# Modelling a nanobody interface on an Fe-S-cluster-containing dehydrogenase component

The starting design is a nanobody (VHH) whose three CDR loops all rest against its target, an Fe-S-cluster-containing dehydrogenase component from *Desulforhopalus singaporensis*. Every structure and binding outcome described here is a computational prediction, and none has been measured.

Target sequence: MGEVESAVEQEPYVITIDYTRCSGCRVCELACSLSHYQECSSNLSRIRLVEVTVAGVVAAAPTLCQNCCDPPCEKICPTGATRRDPESNLMTVAEELCIGCKGCVHGCPFGATAINPYRDAAFRCDQCGGFPVCVEVCPENVLSYWPLSVVSNRLRRKRKKMSANFSLPAPTVL

Starting nanobody sequence: QVQLQESGGGLVQAGGSLRLSCAASGSLFSRAHMGWYRQAPGKQREFVAISDTRDTLYAGSVKGRFTISRDNAKNTVYLQMNSLEPEDTAVYYCNVHRFYKEYWGQGTQVTVSA

This is the structural model for those sequences.
Amino acid sequence: MGEVESAVEQEPYVITIDYTRCSGCRVCELACSLSHYQECSSNLSRIRLVEVTVAGVVAAAPTLCQNCCDPPCEKICPTGATRRDPESNLMTVAEELCIGCKGCVHGCPFGATAINPYRDAAFRCDQCGGFPVCVEVCPENVLSYWPLSVVSNRLRRKRKKMSANFSLPAPTVL
Amino acid sequence: QVQLQESGGGLVQAGGSLRLSCAASGSLFSRAHMGWYRQAPGKQREFVAISDTRDTLYAGSVKGRFTISRDNAKNTVYLQMNSLEPEDTAVYYCNVHRFYKEYWGQGTQVTVSA
Repeated sequence: MGEVESAVEQEPYVITIDYTRCSGCRVCELACSLSHYQECSSNLSRIRLVEVTVAGVVAAAPTLCQNCCDPPCEKICPTGATRRDPESNLMTVAEELCIGCKGCVHGCPFGATAINPYRDAAFRCDQCGGFPVCVEVCPENVLSYWPLSVVSNRLRRKRKKMSANFSLPAPTVL
Repeated sequence: QVQLQESGGGLVQAGGSLRLSCAASGSLFSRAHMGWYRQAPGKQREFVAISDTRDTLYAGSVKGRFTISRDNAKNTVYLQMNSLEPEDTAVYYCNVHRFYKEYWGQGTQVTVSA
């Protein structure tokens, strides 16, 4: 009784962002670059803060790859280097196929893709293998990691609120 | 491989309480999300509560009545269910998410009589 494995669909998880709580400290950027490249540099971070202005007040807005359902980065990639990994369901880059053309960088509506300065290849958030360090280190709990199905309605409400109150890039759509 | 075993279900009168437990076997999981879902007959499985290492989320229908907690030393997650209503009748499933993988228990029946 009770030892039968069930065939259950994988539940996609997302990193959620509450822009209204962000202090702009950039600890998430440092943790991301250290975790992936053992070096503290914003140019090596896969999460990036952007500055936005609302009613004359400068605010920070973290951005990272949202693993879109219909990803423009995959469609624009000339070599197939940008693709969805079937195991993790995340958008990935096969560096050996990447030619550094920056099509995906310019085509991302969120600005969530960049070129690794040491590799001349695109890179983006990989959720740290399912345990995002940026979520762990954020002192203001701006970032969280939850199942998409649990938080999807909250994400829609936050996007409406942020769009009404701030000049931000289009909110995450998965 | 991680295996999950729920316990603590049963029959209880409306207004009563139950505490569900879910023990995990195999390698673990200080960095896992652990949670509870439920499925009433003829309905889709629905979210009840989930915990990571810092925070919890609850479904609106159970907020204030149910409390999720975890004991990482025992690899166990709990669901304290108070003020039970007949609408809470369902099979309750334990869930663990770790490193892109989902693990599910076999479920424990909770029945709330009027």

Residues are numbered sequentially along each chain, without an antibody numbering scheme. In CDR1, the binder's His33 lies against the target's Tyr13, Tyr145 and Trp146 and hydrogen-bonds to the Tyr145 backbone, while its Arg31 meets target Phe131 and forms a salt bridge with Glu136. In CDR2, Ile50, Asp52, Asp55 and Leu57 gather around target Trp146, and Arg54 hydrogen-bonds to target Val135, Asn141 and Leu143. In CDR3, His97 touches target Tyr13, and Tyr100 rests on target Ser88, Leu90, Gly129 and Gly130. From the framework, Phe47 meets target Val150.

Each variant carries one mutation in the binder and is compared with the template, meaning the best design up to that point.

## The CDR2 flank and the CDR3 loop

If glutamate is introduced in place of Leu57, binding is predicted to go down. The leucine lies against target Trp146, whereas the glutamate turns to Val150 and Arg154 and forms salt bridges with Arg154 and Arg157. Elsewhere, binder Tyr37 gains a hydrogen bond to target Glu11, binder Trp104 loses target Val8, and binder Lys63 comes near the like-charged target Arg157. The new ion pairs, probably exposed to solvent, seem not to repay these costs and the lost hydrophobic contact.

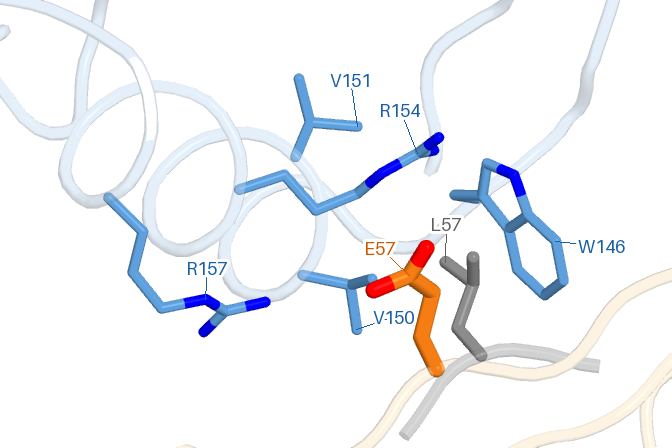
Glutamate in place of Leu57 near target Trp146, Val150, Arg154 and Arg157, with the old side chain in gray, the new one in orange and target residues in blue. The close-ups each come from a single predicted structure, whose polar contacts are dashed; only those that persist from model to model count as bonds in the text.

For valine in place of Phe99, the model expects binding to fall. The phenylalanine only grazes target Gly129 and Gly130, and the valine makes contact with Phe131. However, binder Glu102 loses its contact with target Gln10 and sits close to the similarly charged Glu11. A less favorable arrangement of CDR3 may therefore outweigh the local gain.

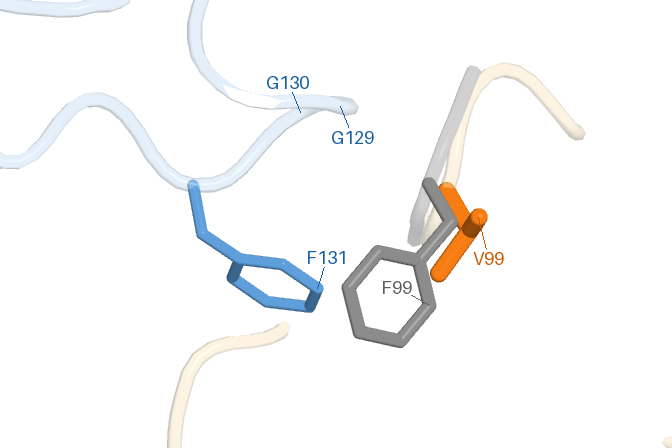
Valine in place of Phe99, with target Gly129, Gly130 and Phe131.

If lysine in place of His97 is tested, it should come out far behind the template in predicted binding. The histidine rests against target Tyr13, but the lysine variant cannot be placed on the target with confidence. A flexible, charged chain is plausibly a poor substitute for a flat ring here.

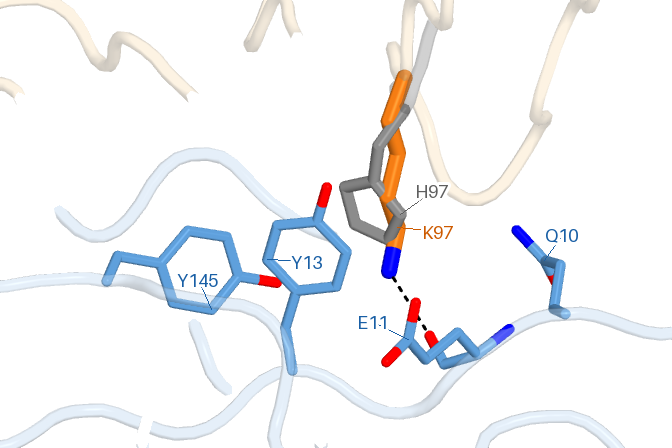
Lysine in place of His97, with target Gln10, Glu11, Tyr13 and Tyr145.

With tyrosine in place of His97, the modelled association with the target seems to improve greatly. The tyrosine keeps the contact with target Tyr13 and also reaches Tyr145, both packing against it and hydrogen-bonding to it. Binder Glu102 gains a hydrogen bond to the backbone of target Glu11. The longer ring appears to span the two target tyrosines, with a hydroxyl suited to its polar partner. This variant becomes the template.

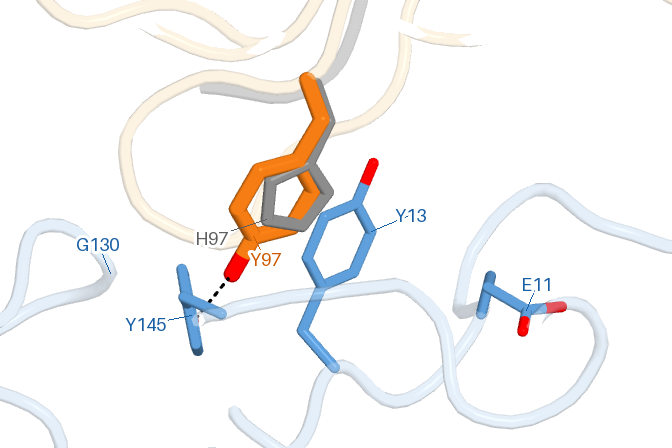
Tyrosine in place of His97, with target Glu11, Tyr13, Gly130 and Tyr145.

## Around the target's Tyr13, Tyr145 and Trp146

Carrying tryptophan in place of Leu57, the binder is predicted to bind far worse than the template. No reliable pose emerges, so it is unclear what replaces the leucine's contact with target Trp146. The indole may be too bulky for the space. Taken with the glutamate result, this suggests a preference for a moderately sized aliphatic side chain.

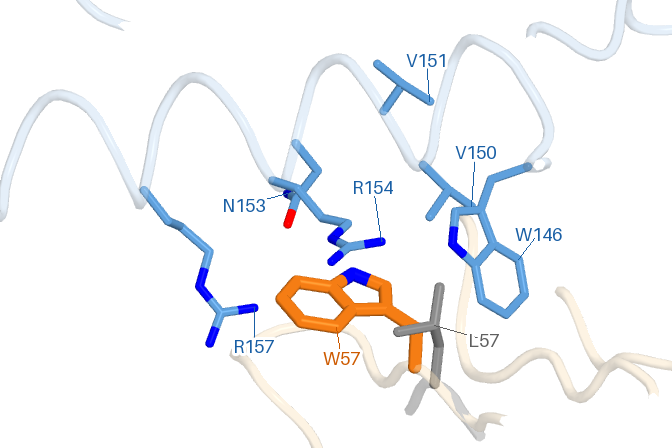
Tryptophan in place of Leu57, with target Trp146, Val150, Val151 and Arg154.

If glutamate is put in place of Tyr97, computed binding goes down sharply. The tyrosine engages target Tyr13 and Tyr145, whereas the glutamate variant settles into no dependable arrangement. A carboxylate can accept a hydrogen bond, but it offers no ring surface and is likely costly to shield from water.

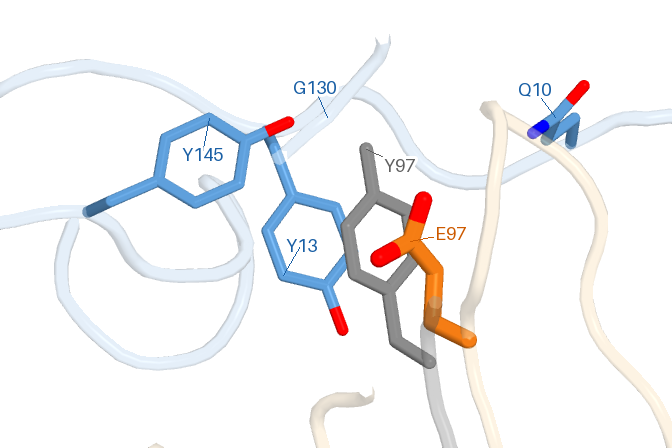
Glutamate in place of Tyr97, with target Gln10, Tyr13, Gly130 and Tyr145.

For methionine in place of Asp52, the model expects binding to fall steeply. The aspartate sits against target Trp146, and with methionine the position of the binder becomes uncertain. Although a hydrophobic chain might seem a natural partner for an indole, the site may need something shorter or more polar.

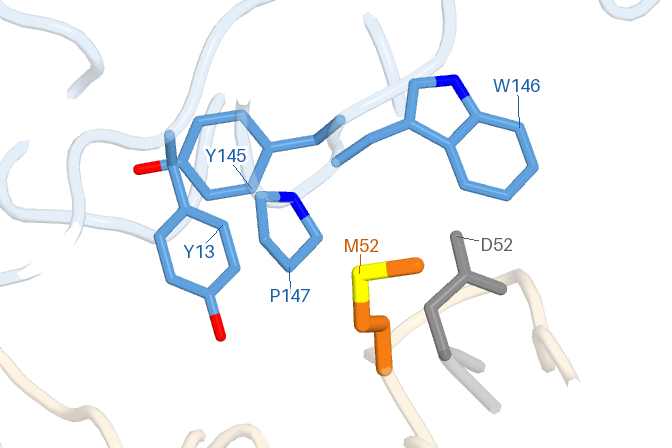
Methionine in place of Asp52, with target Tyr13, Tyr145, Trp146 and Pro147.

When phenylalanine in place of Asp52 is tested, its predicted binding comes out well behind the template's. Again the aspartate's contact with target Trp146 gives way to an unresolved pose. Both replacements are larger and nonpolar, so they may crowd the interface or remove a polar group that helps shape CDR2. The contacts cannot distinguish these explanations.

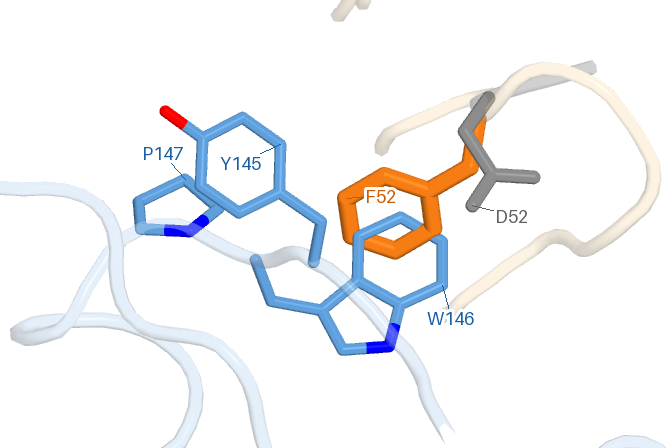
Phenylalanine in place of Asp52, laid onto the earlier design's pose, with target Tyr145, Trp146 and Pro147.

With arginine in place of Tyr97, the predicted association seems to deteriorate severely. Arginine can stack on aromatic rings, yet no credible complex forms to replace the tyrosine's contacts with target Tyr13 and Tyr145. Lysine, glutamate and arginine all fare badly at this position, which points to a need for a largely neutral ring.

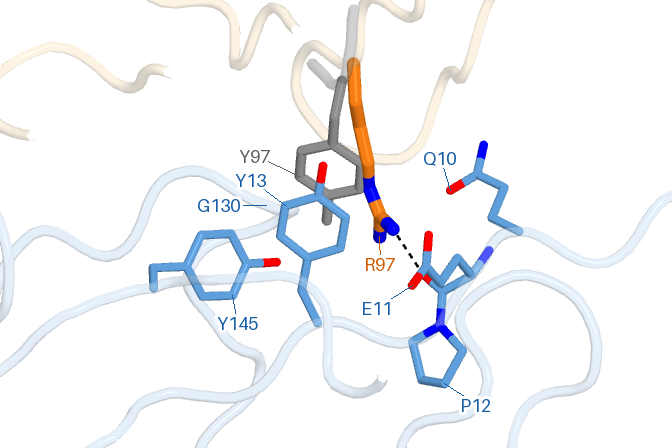
Arginine in place of Tyr97, with target Glu11, Pro12, Tyr13 and Tyr145.

Carrying arginine in place of Tyr58, the binder is expected to bind much like the template. The tyrosine only brushes target Arg154, and the arginine hydrogen-bonds to that residue through its own backbone. Such a bond needs no particular side chain, which may explain the indifference. The template keeps Tyr58.

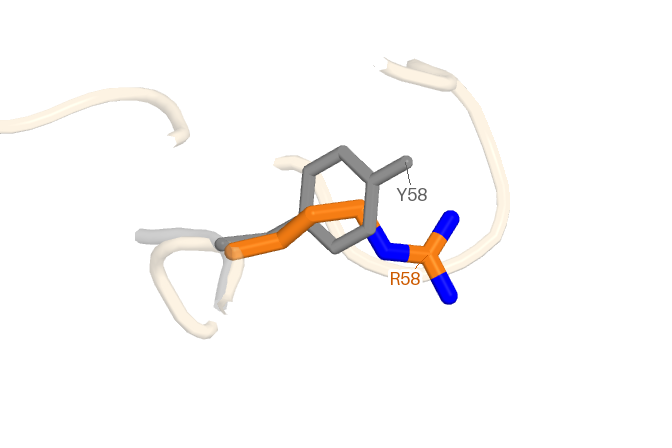
Arginine in place of Tyr58, with no target residue close enough to be drawn.

## The tip of CDR3

If phenylalanine is introduced in place of Tyr100, binding is predicted to go up. The ring still lies on target Ser88, Leu90, Gly129 and Gly130. The tyrosine's hydrogen bonds to the backbone of target Asp126 and Gly129 disappear, while the phenylalanine adds contact with Gln127 and uses its own backbone to bond to Gln10. Without the hydroxyl, the ring may settle more closely, suggesting that fit matters more here than the lost bonds. This variant, which retains Tyr97, becomes the template.

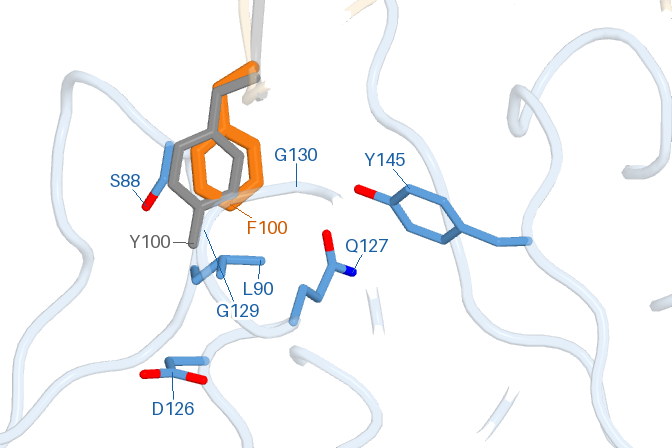
Phenylalanine in place of Tyr100, with target Ser88, Leu90, Asp126, Gln127, Gly129 and Gly130.

For tryptophan in place of Phe99, the model expects binding to fall. In the current template, the phenylalanine rests on target Phe131. The tryptophan keeps that contact and adds Gly129, and binder Glu102 comes against target Glu11. These added contacts do not explain the decline, although the results with both valine and tryptophan suggest that phenylalanine's size and shape suit the loop.

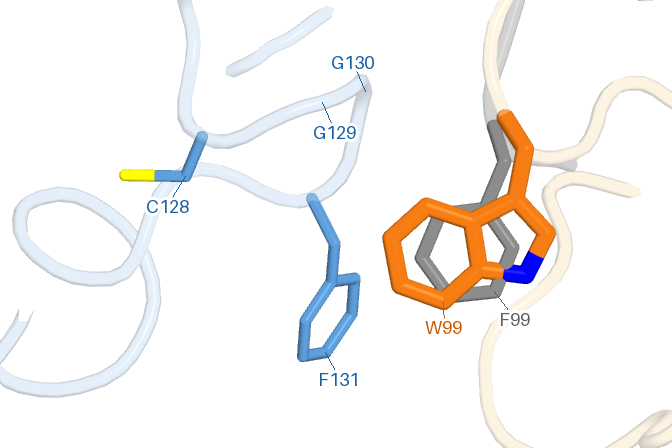
Tryptophan in place of Phe99, with target Cys128, Gly129, Gly130 and Phe131.

## The polar edge of CDR1 and CDR2

If glutamine in place of Arg54 is tested, it should trail the template in predicted binding. The arginine hydrogen-bonds to the backbone of target Val135 and to Asn141, whereas the glutamine makes only glancing contact with Val135 and Glu136. The shorter, neutral side chain seems to lack the reach or charge to hold those bonds.

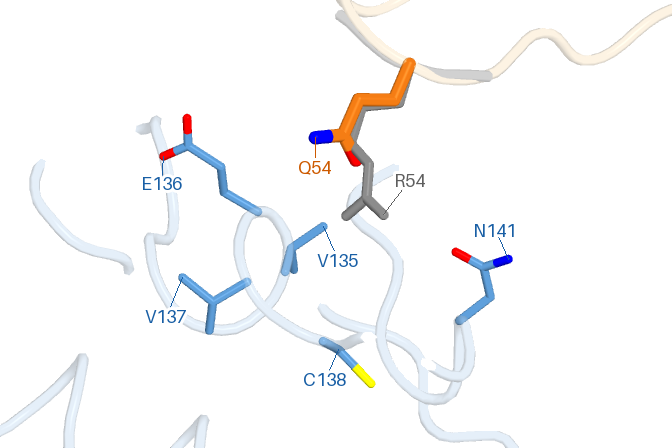
Glutamine in place of Arg54, with target Val135, Glu136, Cys138 and Asn141.

With aspartate in place of Arg31, the modelled association seems to hold. Both residues lie against target Phe131, and the starting design's salt bridge to Glu136 is already absent from the template. Binder Arg54 loses its bond to target Asn141 at no evident cost. Charge at position 31 thus appears to matter little, and the template keeps its arginine.

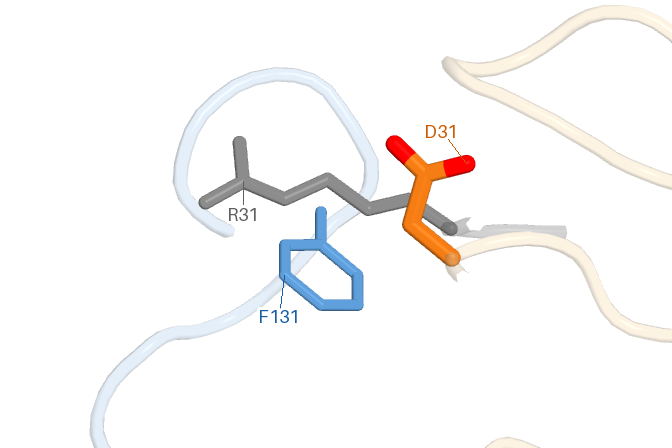
Aspartate in place of Arg31, with target Phe131.

Carrying lysine in place of Arg54, the binder is predicted to bind about as well as the template. The lysine preserves the hydrogen bonds to the target's Val135 backbone and Asn141, although binder Glu102 moves near the like-charged target Glu11. Set beside the glutamine result, this suggests that either long, positively charged donor will serve. The template is unchanged.

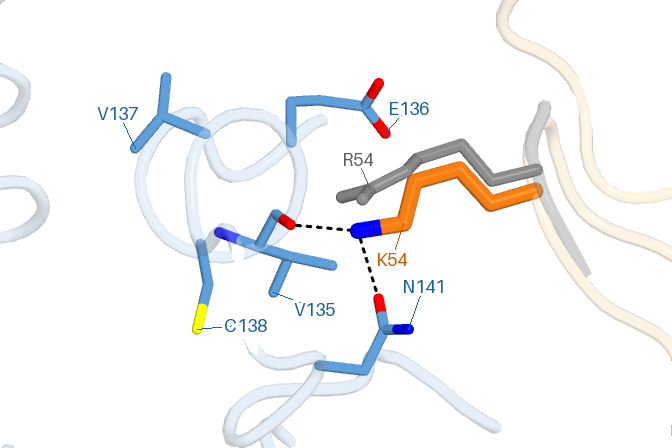
Lysine in place of Arg54, with target Val135, Glu136, Cys138 and Asn141.

If lysine is put in place of Ser51, computed binding stays essentially flat. The serine scarcely reaches target Trp146, and the lysine has no persistent contact with the target. The side chain probably points away from the interface, and the mutation is not carried forward.

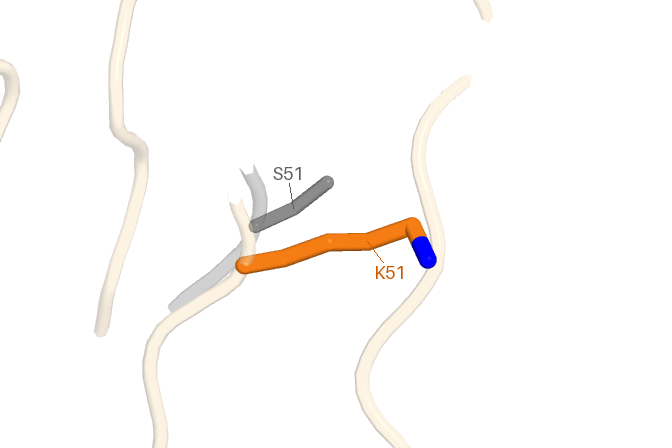
Lysine in place of Ser51, with no target residue close enough to be drawn.

## The complete interface

The best design carries tyrosine in place of His97 and phenylalanine in place of Tyr100. It is predicted to bind far better than the starting design, although its modelled interface is only moderately certain.

Final nanobody sequence: QVQLQESGGGLVQAGGSLRLSCAASGSLFSRAHMGWYRQAPGKQREFVAISDTRDTLYAGSVKGRFTISRDNAKNTVYLQMNSLEPEDTAVYYCNVYRFFKEYWGQGTQVTVSA

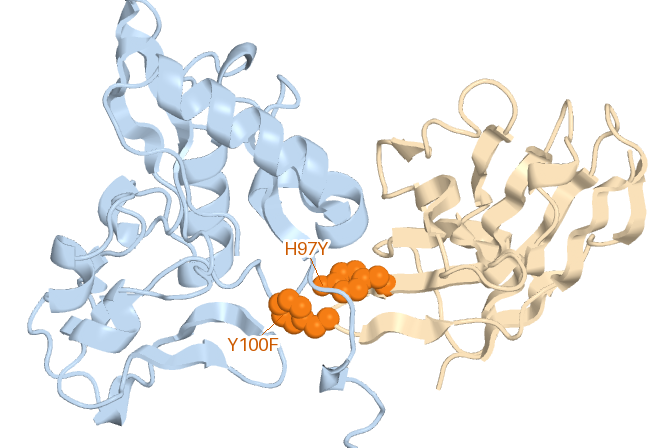
The whole final complex, with the target in pale blue, the binder in pale orange and the side chains that differ from the start as orange spheres.

The predictions favor a binder that covers the target's Tyr13, Tyr145 and Trp146 with closely fitting side chains. Binder position 97 does best with tyrosine, which spans both target tyrosines and hydrogen-bonds to Tyr145. Around target Trp146, the preferred residues are the small, polar Asp52 and the aliphatic Leu57, accompanied by the untested His33, Ile50 and Asp55. Phenylalanine is favored at position 100, over target Leu90 and the stretch from Gln127 to Gly130, and at position 99, beside target Phe131. Position 54 calls for arginine or lysine to reach the target's Val135 backbone, while positions 31, 51 and 58 tolerate the changes tried.

The same predictions argue against charged side chains at position 97, larger hydrophobic ones at 52, glutamate or tryptophan at 57, valine or tryptophan at 99, and glutamine at 54. On this surface, a good fit against the target's aromatic and backbone features appears to be worth more than added bulk or extra salt bridges.